A phenylalanine on a beta strand, flanked by leucines and followed closely by a histidine, marks this site on the soluble interferon alpha/beta receptor OPG204 from Acanthomorphata. The sequence may represent just one domain of the protein.

Target: MCSSVSQDDSPKIFGPRYVRIKAHPGEQLFLHCEAFANPKDVTLIYWLVNGSFPEDLLCSDRIVESEESTLDNGAVLQRSLMLKNVTSEDFKSNFTCVVTNAAGMTQKNILLVARGKKRKHFTSRQ

The binder is a nanobody, numbered sequentially along its chain: DVQLVESGGGLVQAGGSLRVSCAASGRTSSITAVGWFRQAPGKEREFVAAIIFIVDSAYYADSVKGRFTISRDSAKNTVYLQMNSLKPEDTAVYYCAASVNPYYSRINRDDDYDYWGQGTQVTVSS

Backbone model:
């Protein structure tokens, strides 16, 4: 007999739990987090930077958390983190999206990595 | 797949106004951001404005801030760029572009936009 019980109620984040994102200093960058939610339950989604809430950081106006939003009648929660200006210190930081409900907690960890000099300044193409 | 069609370009006198539109079709629910870029003859393509759907926020290049407004009508799957106080240096082909990246968005980098329209000519005469 197969049954789906409380173990399946733990929150689920879309995509891999460990993500490296290529970036350059000076870029404006949004980090996105999406999670599957049961609309009948309370599910929280939020960001941490090195374990701290963005509003508690010393330079808090540079790193800003978006309002929570929903898709599919509450089945998908979204929350983004804006880096207004990527700094060299951001490459040493761990950006964590946390999703939690009564059944448990799941995290998505993002690290920024520097790319080699193949990128053009100011979004050039062609 | 997503298809973008710009419209509304034309000839306008300096100081005038013009609204260009970007109509999206196809899998429009996957779009996370729309940006406007422009390219004048002999110049590199440059960022103009973007709207990031998840955070419902608009961002502008310094050269157009206070004069241009980006907005969207999600019911019509259309993004607008209202251009006021136009100057001859605003003369260019205006392109809209869409990102479908669920993990991150870069506001002013054209290599992070996945789908592009064919462009609409805006000419500002003195």
């Amino acid at each position: 007999m197969c049954s789906s019980v409380s173990q399946d109620d733990s929150p689920k984040i879309f995509g891999p739990r460990y993500v490296r994102i290529k970036a350059h200093p000076g870029e404006q960058l949004f980090l996105h987090c999406e999670a599957f939610a049961n609309p009948k339950d309370v599910t929280l989604i939020y960001w941490l930077v090195n374990g701290s809430f963005p509003e508690d950081l010393l330079c808090s106006d540079r790193i800003v958390e978006s309002e929570e939003s929903t898709l599919d009648n509450g089945a998908v929660l979204q929350r983004s983190l804006m880096l207004k200006n990527v700094t060299s210190e951001d490459f040493k930081s761990n950006f964590t999206c946390v999703v939690t409900n009564a059944a448990g907690m799941t995290q998505k960890n993002i690290l920024l990595v520097a790319r080699g000099k193949k990128r053009k300044h100011f979004t050039s193409r062609q | 797949d997503v298809q973008l069609v710009e419209s509304g370009g034309g000839l306008v006198q300096a100081g005038g106004s013009l609204r260009v539109s970007c109509a999206a079709s196809g899998r429009t629910s996957s779009i996370t951001a729309v940006g406007w870029f422009r390219q004048a003859p002999g110049k590199e393509r440059e960022f103009v404005a973007a709207i990031i759907f998840i955070v419902d926020s608009a961002y502008y290049a310094d050269s157009v801030k206070g004069r241009f407004t980006i907005s969207r009508d999600s019911a019509k799957n259309t993004v607008y760029l209202q251009m006021n106080s136009l100057k001859p240096e605003d003369t260019a082909v205006y392109y809209c572009a869409a990102s479908v990246n669920p993990y991150y968005s870069r506001i002013n980098r054209d290599d992070d936009y996945d789908y592009w329209g064919q462009g609409t000519q805006v000419t500002v005469s003195s």

Nothing here is measured in a laboratory, and both structures and outcomes are computed predictions. At the start, CDR3 runs alongside the strand carrying the target's Phe30 and His32, joined to it by backbone hydrogen bonds, while CDR2 lies against Phe30, His32 and Met82. Each mutant is compared with the baseline, the best design so far.

After S105M, in CDR3, the predicted interface is far more stable. Ser105 hydrogen-bonds to the target's His32 and pairs its backbone with Phe30; methionine keeps only the backbone bond. The nanobody resettles, giving up some contacts while its Ile107 gains a backbone bond to Gln28 and reaches Met82. The benefit may come from this longer strand pairing. This mutant becomes the baseline.

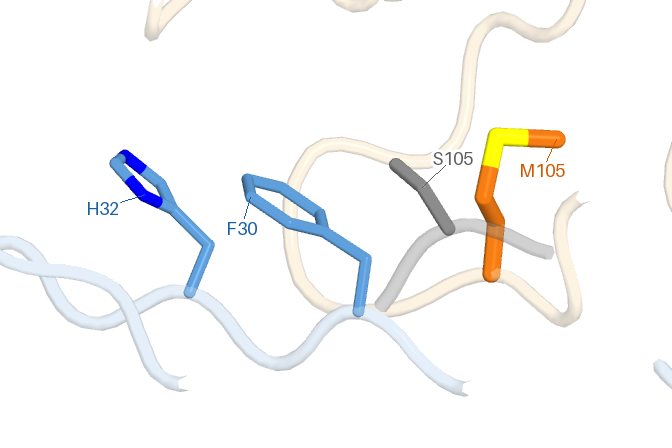
S105M beside the target's Phe30 and His32, with the old side chain gray, the new one orange and target residues blue. These views use one predicted model apiece and draw its polar contacts as dashes; the text follows the consensus of the predictions, so the two can differ.

Introducing R106Q next door sharply lowers the predicted affinity. Glutamine keeps the arginine's hydrogen bond to the backbone of the target's Lys22 and, in a shifted arrangement, also touches Ala23 and Leu29. These contacts do not explain the loss. Arg106 stays.

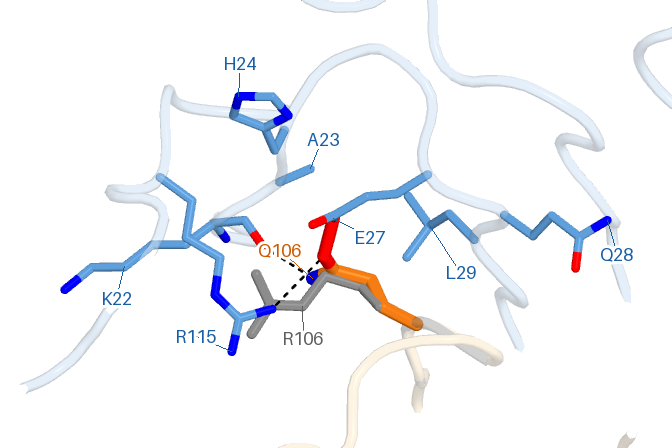
R106Q with the target's Lys22, Ala23, Glu27 and Leu29.

With Y104K, in CDR3, predicted binding drops steeply. Tyr104 rests against the target's Ile21 and Leu31, whereas the lysine mutant cannot be placed reliably on the target at all. A charged amine is probably a poor substitute for a ring on this hydrophobic patch. The tyrosine is retained.

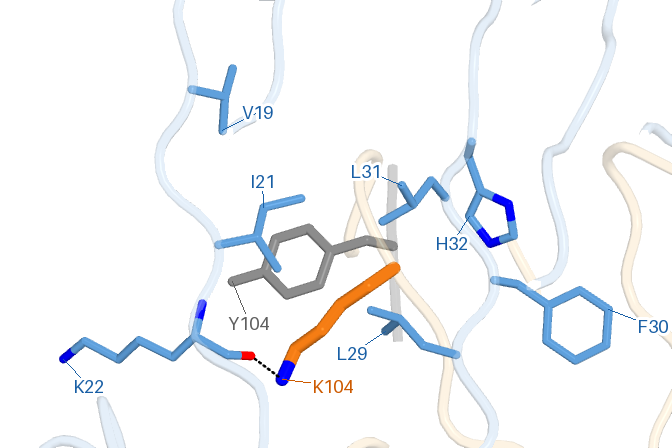
Y104K with the target's Val19, Ile21 and Leu31.

In the modelling, R106V appears to boost binding. Valine cannot make the arginine's bond to the Lys22 backbone and instead lies against the target's Glu27. The complex adjusts, and the binder's Arg109 takes over that bond. Since glutamine fares so badly here, removing the charge is not enough; a compact, beta-branched residue may suit this extended stretch of backbone. Val106 joins the baseline.

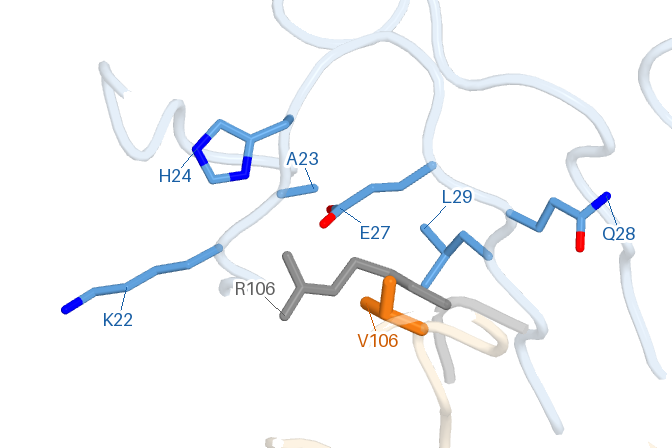
R106V with the target's Lys22 and Glu27.

The modelled interface is less stable after Y104G. In this baseline the tyrosine covers the target's Val19, Ile21 and Leu31, and glycine only grazes the area. Small gains elsewhere, at Gln78 and Ala23, do not compensate. Together with the lysine result, this suggests that the patch needs a large, mostly nonpolar cover, so Tyr104 remains.

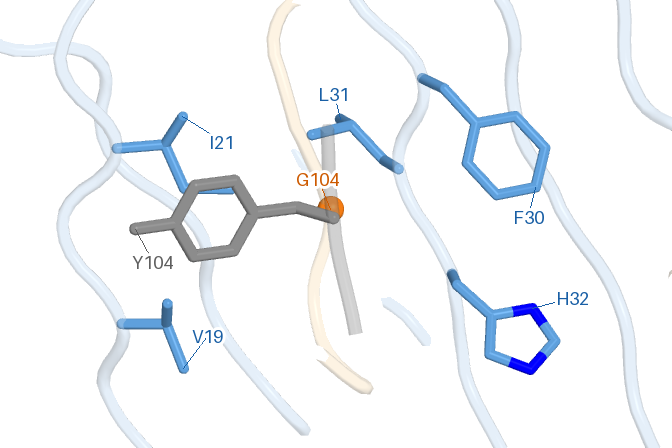
Y104G with the target's Val19, Ile21 and Leu31.

Introducing D111Q, further along CDR3, leaves the predicted affinity about the same. Asp111 forms a salt bridge with the target's Arg119, while glutamine merely brushes Arg115. The ion pair seems to add little, as is common where water competes for both partners. The baseline is unchanged.

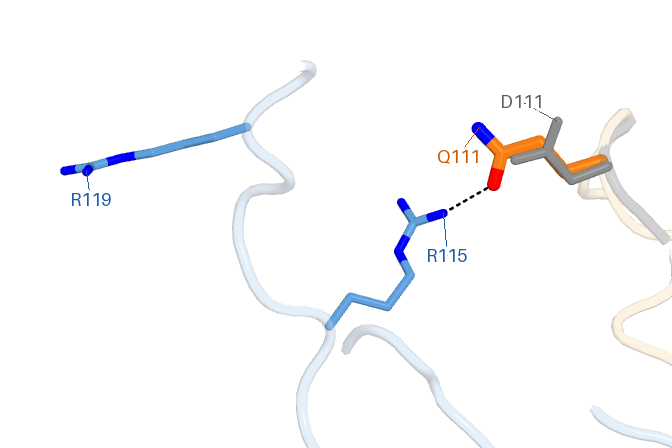
D111Q with the target's Arg115 and Arg119.

Predicted binding falls with Y59D, in CDR2. The tyrosine leans on the target's Met82; aspartate loses that contact and hardly reaches Gln28, although the binder's Ile54 now meets Phe30. A carboxylate without a good partner may be costly beside this nonpolar surface. The replacement is dropped.

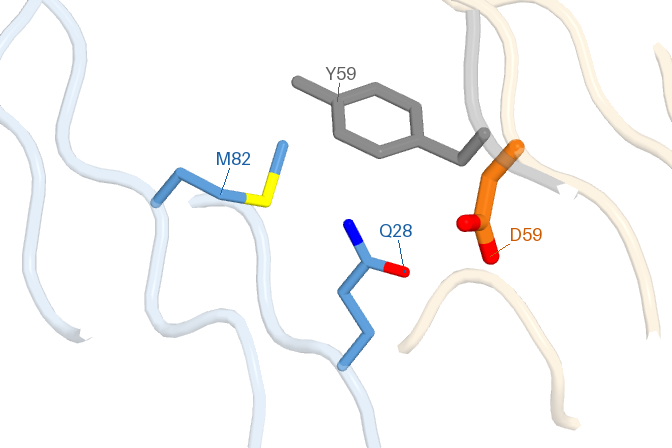
Y59D with the target's Gln28 and Met82.

Y59S appears neutral in the calculations. Serine also gives up Met82, but it hydrogen-bonds to the target's Gln28, and Ile54 again meets Phe30. The ring is apparently dispensable when a small, uncharged residue finds a polar partner. With no gain, the baseline keeps Tyr59.

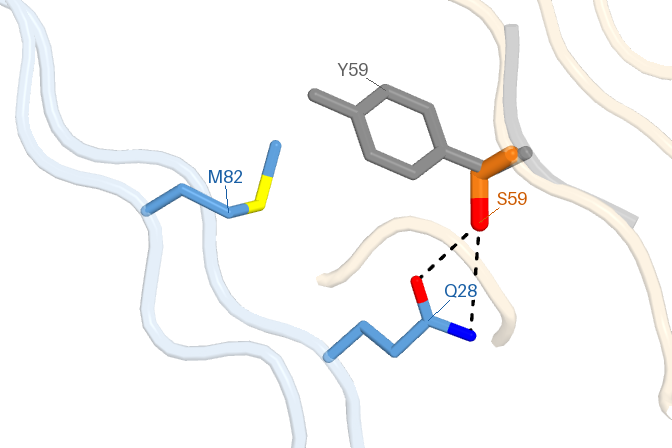
Y59S with the target's Gln28 and Met82.

Y59K gives a much less stable predicted interface. Lysine contacts the target's Met82 just as tyrosine does, so the contacts alone do not account for it. Given that aspartate also hurts and serine does not, I infer that this position dislikes charge of either sign. Lysine is not kept.

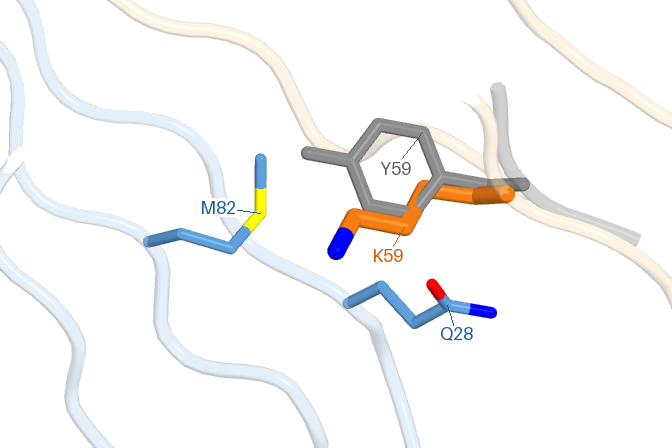
Y59K with the target's Gln28 and Met82.

Putting D110H into CDR3 roughly preserves the computed affinity. Asp110 hydrogen-bonds to the target's His121, and the new histidine finds no lasting partner. Like the neighbouring salt bridge, this link to the target's C-terminal tail seems expendable. The baseline stands.

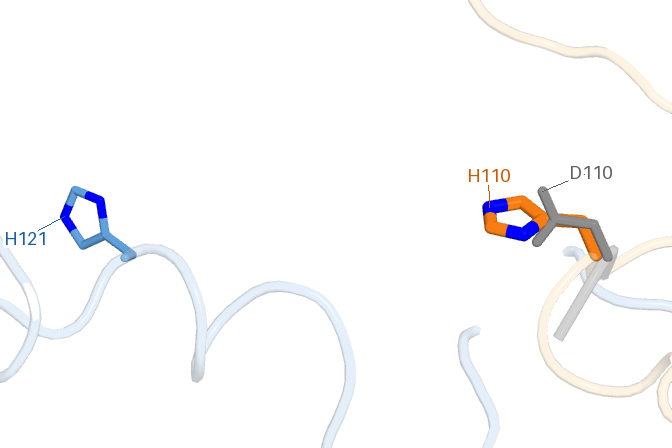
D110H with the target's His121.

Predicted binding rises with M105L. Both residues make the same backbone bond to the target's Phe30, so no new contact explains the gain. Leucine keeps the nonpolar character that distinguishes methionine from the original serine, and being less flexible, it may lose less freedom on binding. Leu105 is carried forward.

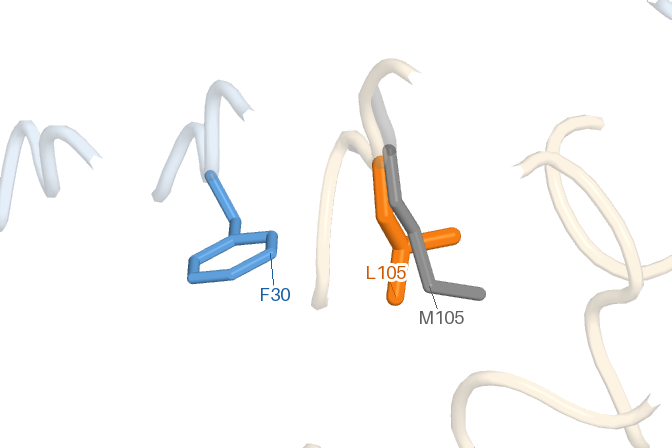
M105L with the target's Phe30.

By the model's reckoning, D112N, in CDR3, makes little difference to binding. Neither aspartate nor asparagine touches the target consistently. The nanobody moves, bringing its Asn108 against Gln28, while Ile107 leaves Phe30 and Arg109 loses its bond to the Lys22 backbone. That bond therefore seems not to be essential by itself. Asp112 stays.

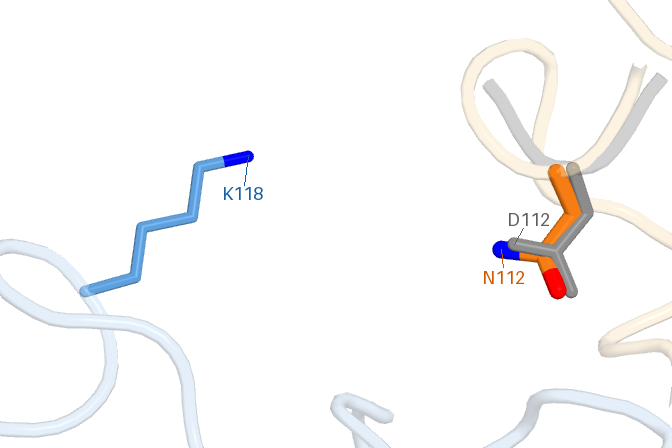
D112N with the target's Lys118.

Following I52T, in CDR2, the interface is predicted to be less stable. Both side chains contact the target's Phe30, but threonine offers the ring less hydrocarbon and brings a hydroxyl, which probably makes a poorer match. The binder's Tyr103 also loses touch with Phe14. Isoleucine is retained.

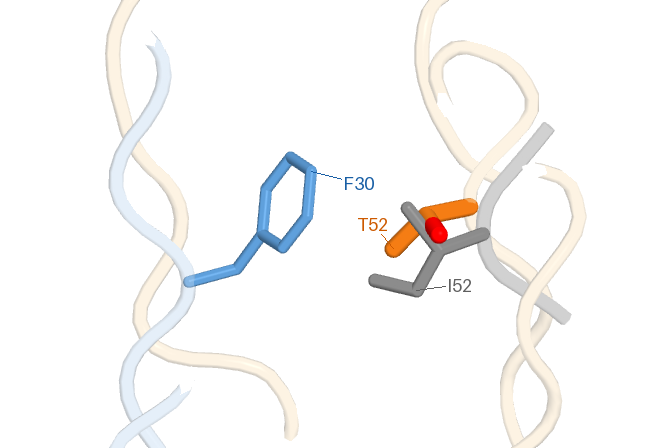
I52T with the target's Phe30.

Introducing P102A into CDR3 keeps the expected affinity near the baseline's. Proline only skims the target's His32 and Phe122, and alanine skims His32. As the complex rearranges, the binder's Arg109 trades its Lys22 bond for contact with Arg115, which also forms a salt bridge with the binder's Asp111. The proline's rigidity seems unnecessary, but the replacement brings no advantage and is set aside.

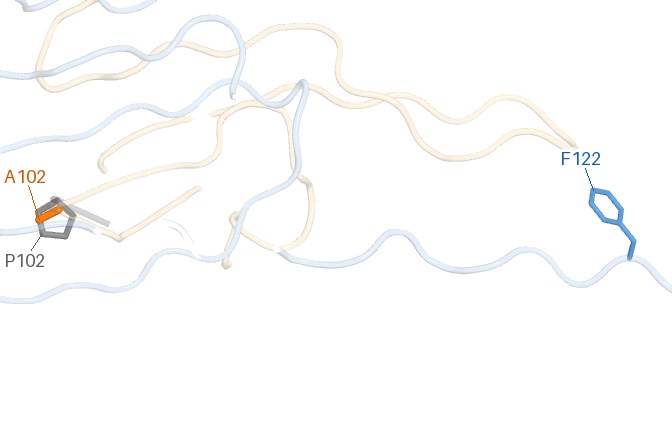
P102A with the target's Phe122.

Modelled binding stays level with Y59W. The larger ring holds on to the target's Met82 and extends to Gln28 and Lys84, while the binder's Ile107 loses Met82, perhaps cancelling any benefit. This fits a position that tolerates uncharged residues of very different sizes. Tyr59 is left in place.

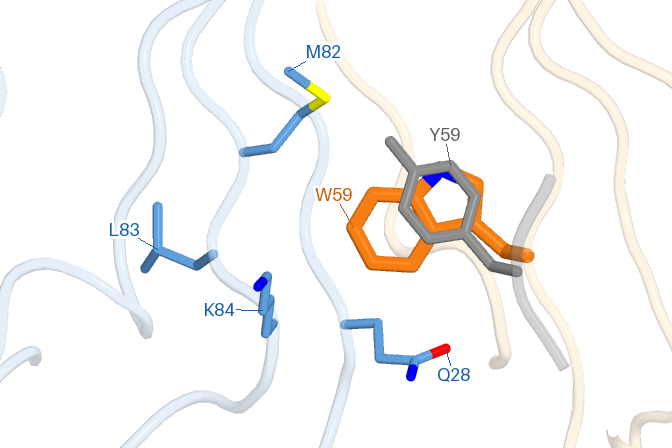
Y59W with the target's Gln28, Met82 and Lys84.

The prediction for Y103F, in CDR3, is essentially no change in binding. Phenylalanine keeps the tyrosine's backbone bond to the target's His32 and its contacts with Phe14 and Gly15, exchanging Phe122 for Pro16. The hydroxyl appears to contribute little, and the baseline is not altered.

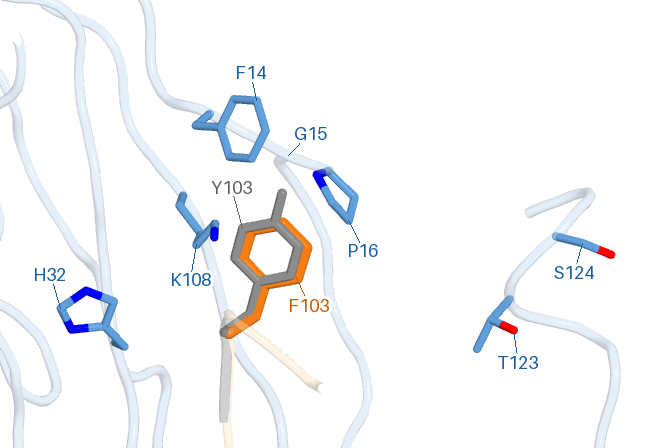
Y103F with the target's Phe14, Gly15, Pro16 and His32.

The best design overall carries S105L, reached by way of methionine, and R106V. Its interface is modelled with confidence, and it is predicted to bind far better than the starting nanobody.

Final sequence: DVQLVESGGGLVQAGGSLRVSCAASGRTSSITAVGWFRQAPGKEREFVAAIIFIVDSAYYADSVKGRFTISRDSAKNTVYLQMNSLKPEDTAVYYCAASVNPYYLVINRDDDYDYWGQGTQVTVSS

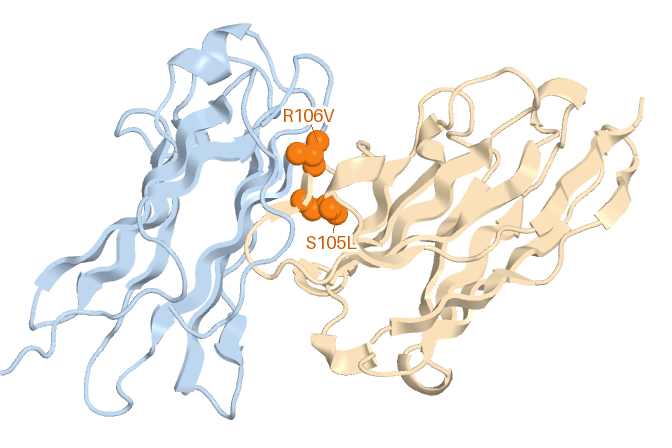
The whole final complex, with the target pale blue, the binder pale orange and the replaced side chains at 105 and 106 as orange spheres.

The predictions favor a binder whose CDR3 pairs with the target's strand, through backbone bonds from positions 103, 105 and 107 to His32, Phe30 and Gln28. Along that stretch they prefer nonpolar side chains: leucine over methionine or serine at 105, and valine over arginine or glutamine at 106. Position 104 does best with its tyrosine covering the target's Ile21 and Leu31, while either tyrosine or phenylalanine serves at 103. The target's Phe30 favors hydrophobic neighbours, supplied by the binder's Ile52, Val55 and Ile107, and position 59, near Met82, accepts uncharged residues both small and large.

At the polar edge, the binder's Arg109 pairs with Glu27, though its importance is untested, and the aspartates at 110 to 112 can each be replaced at little predicted cost. The replacements to avoid are a charge at 59, lysine or glycine at 104, glutamine at 106 and threonine at 52.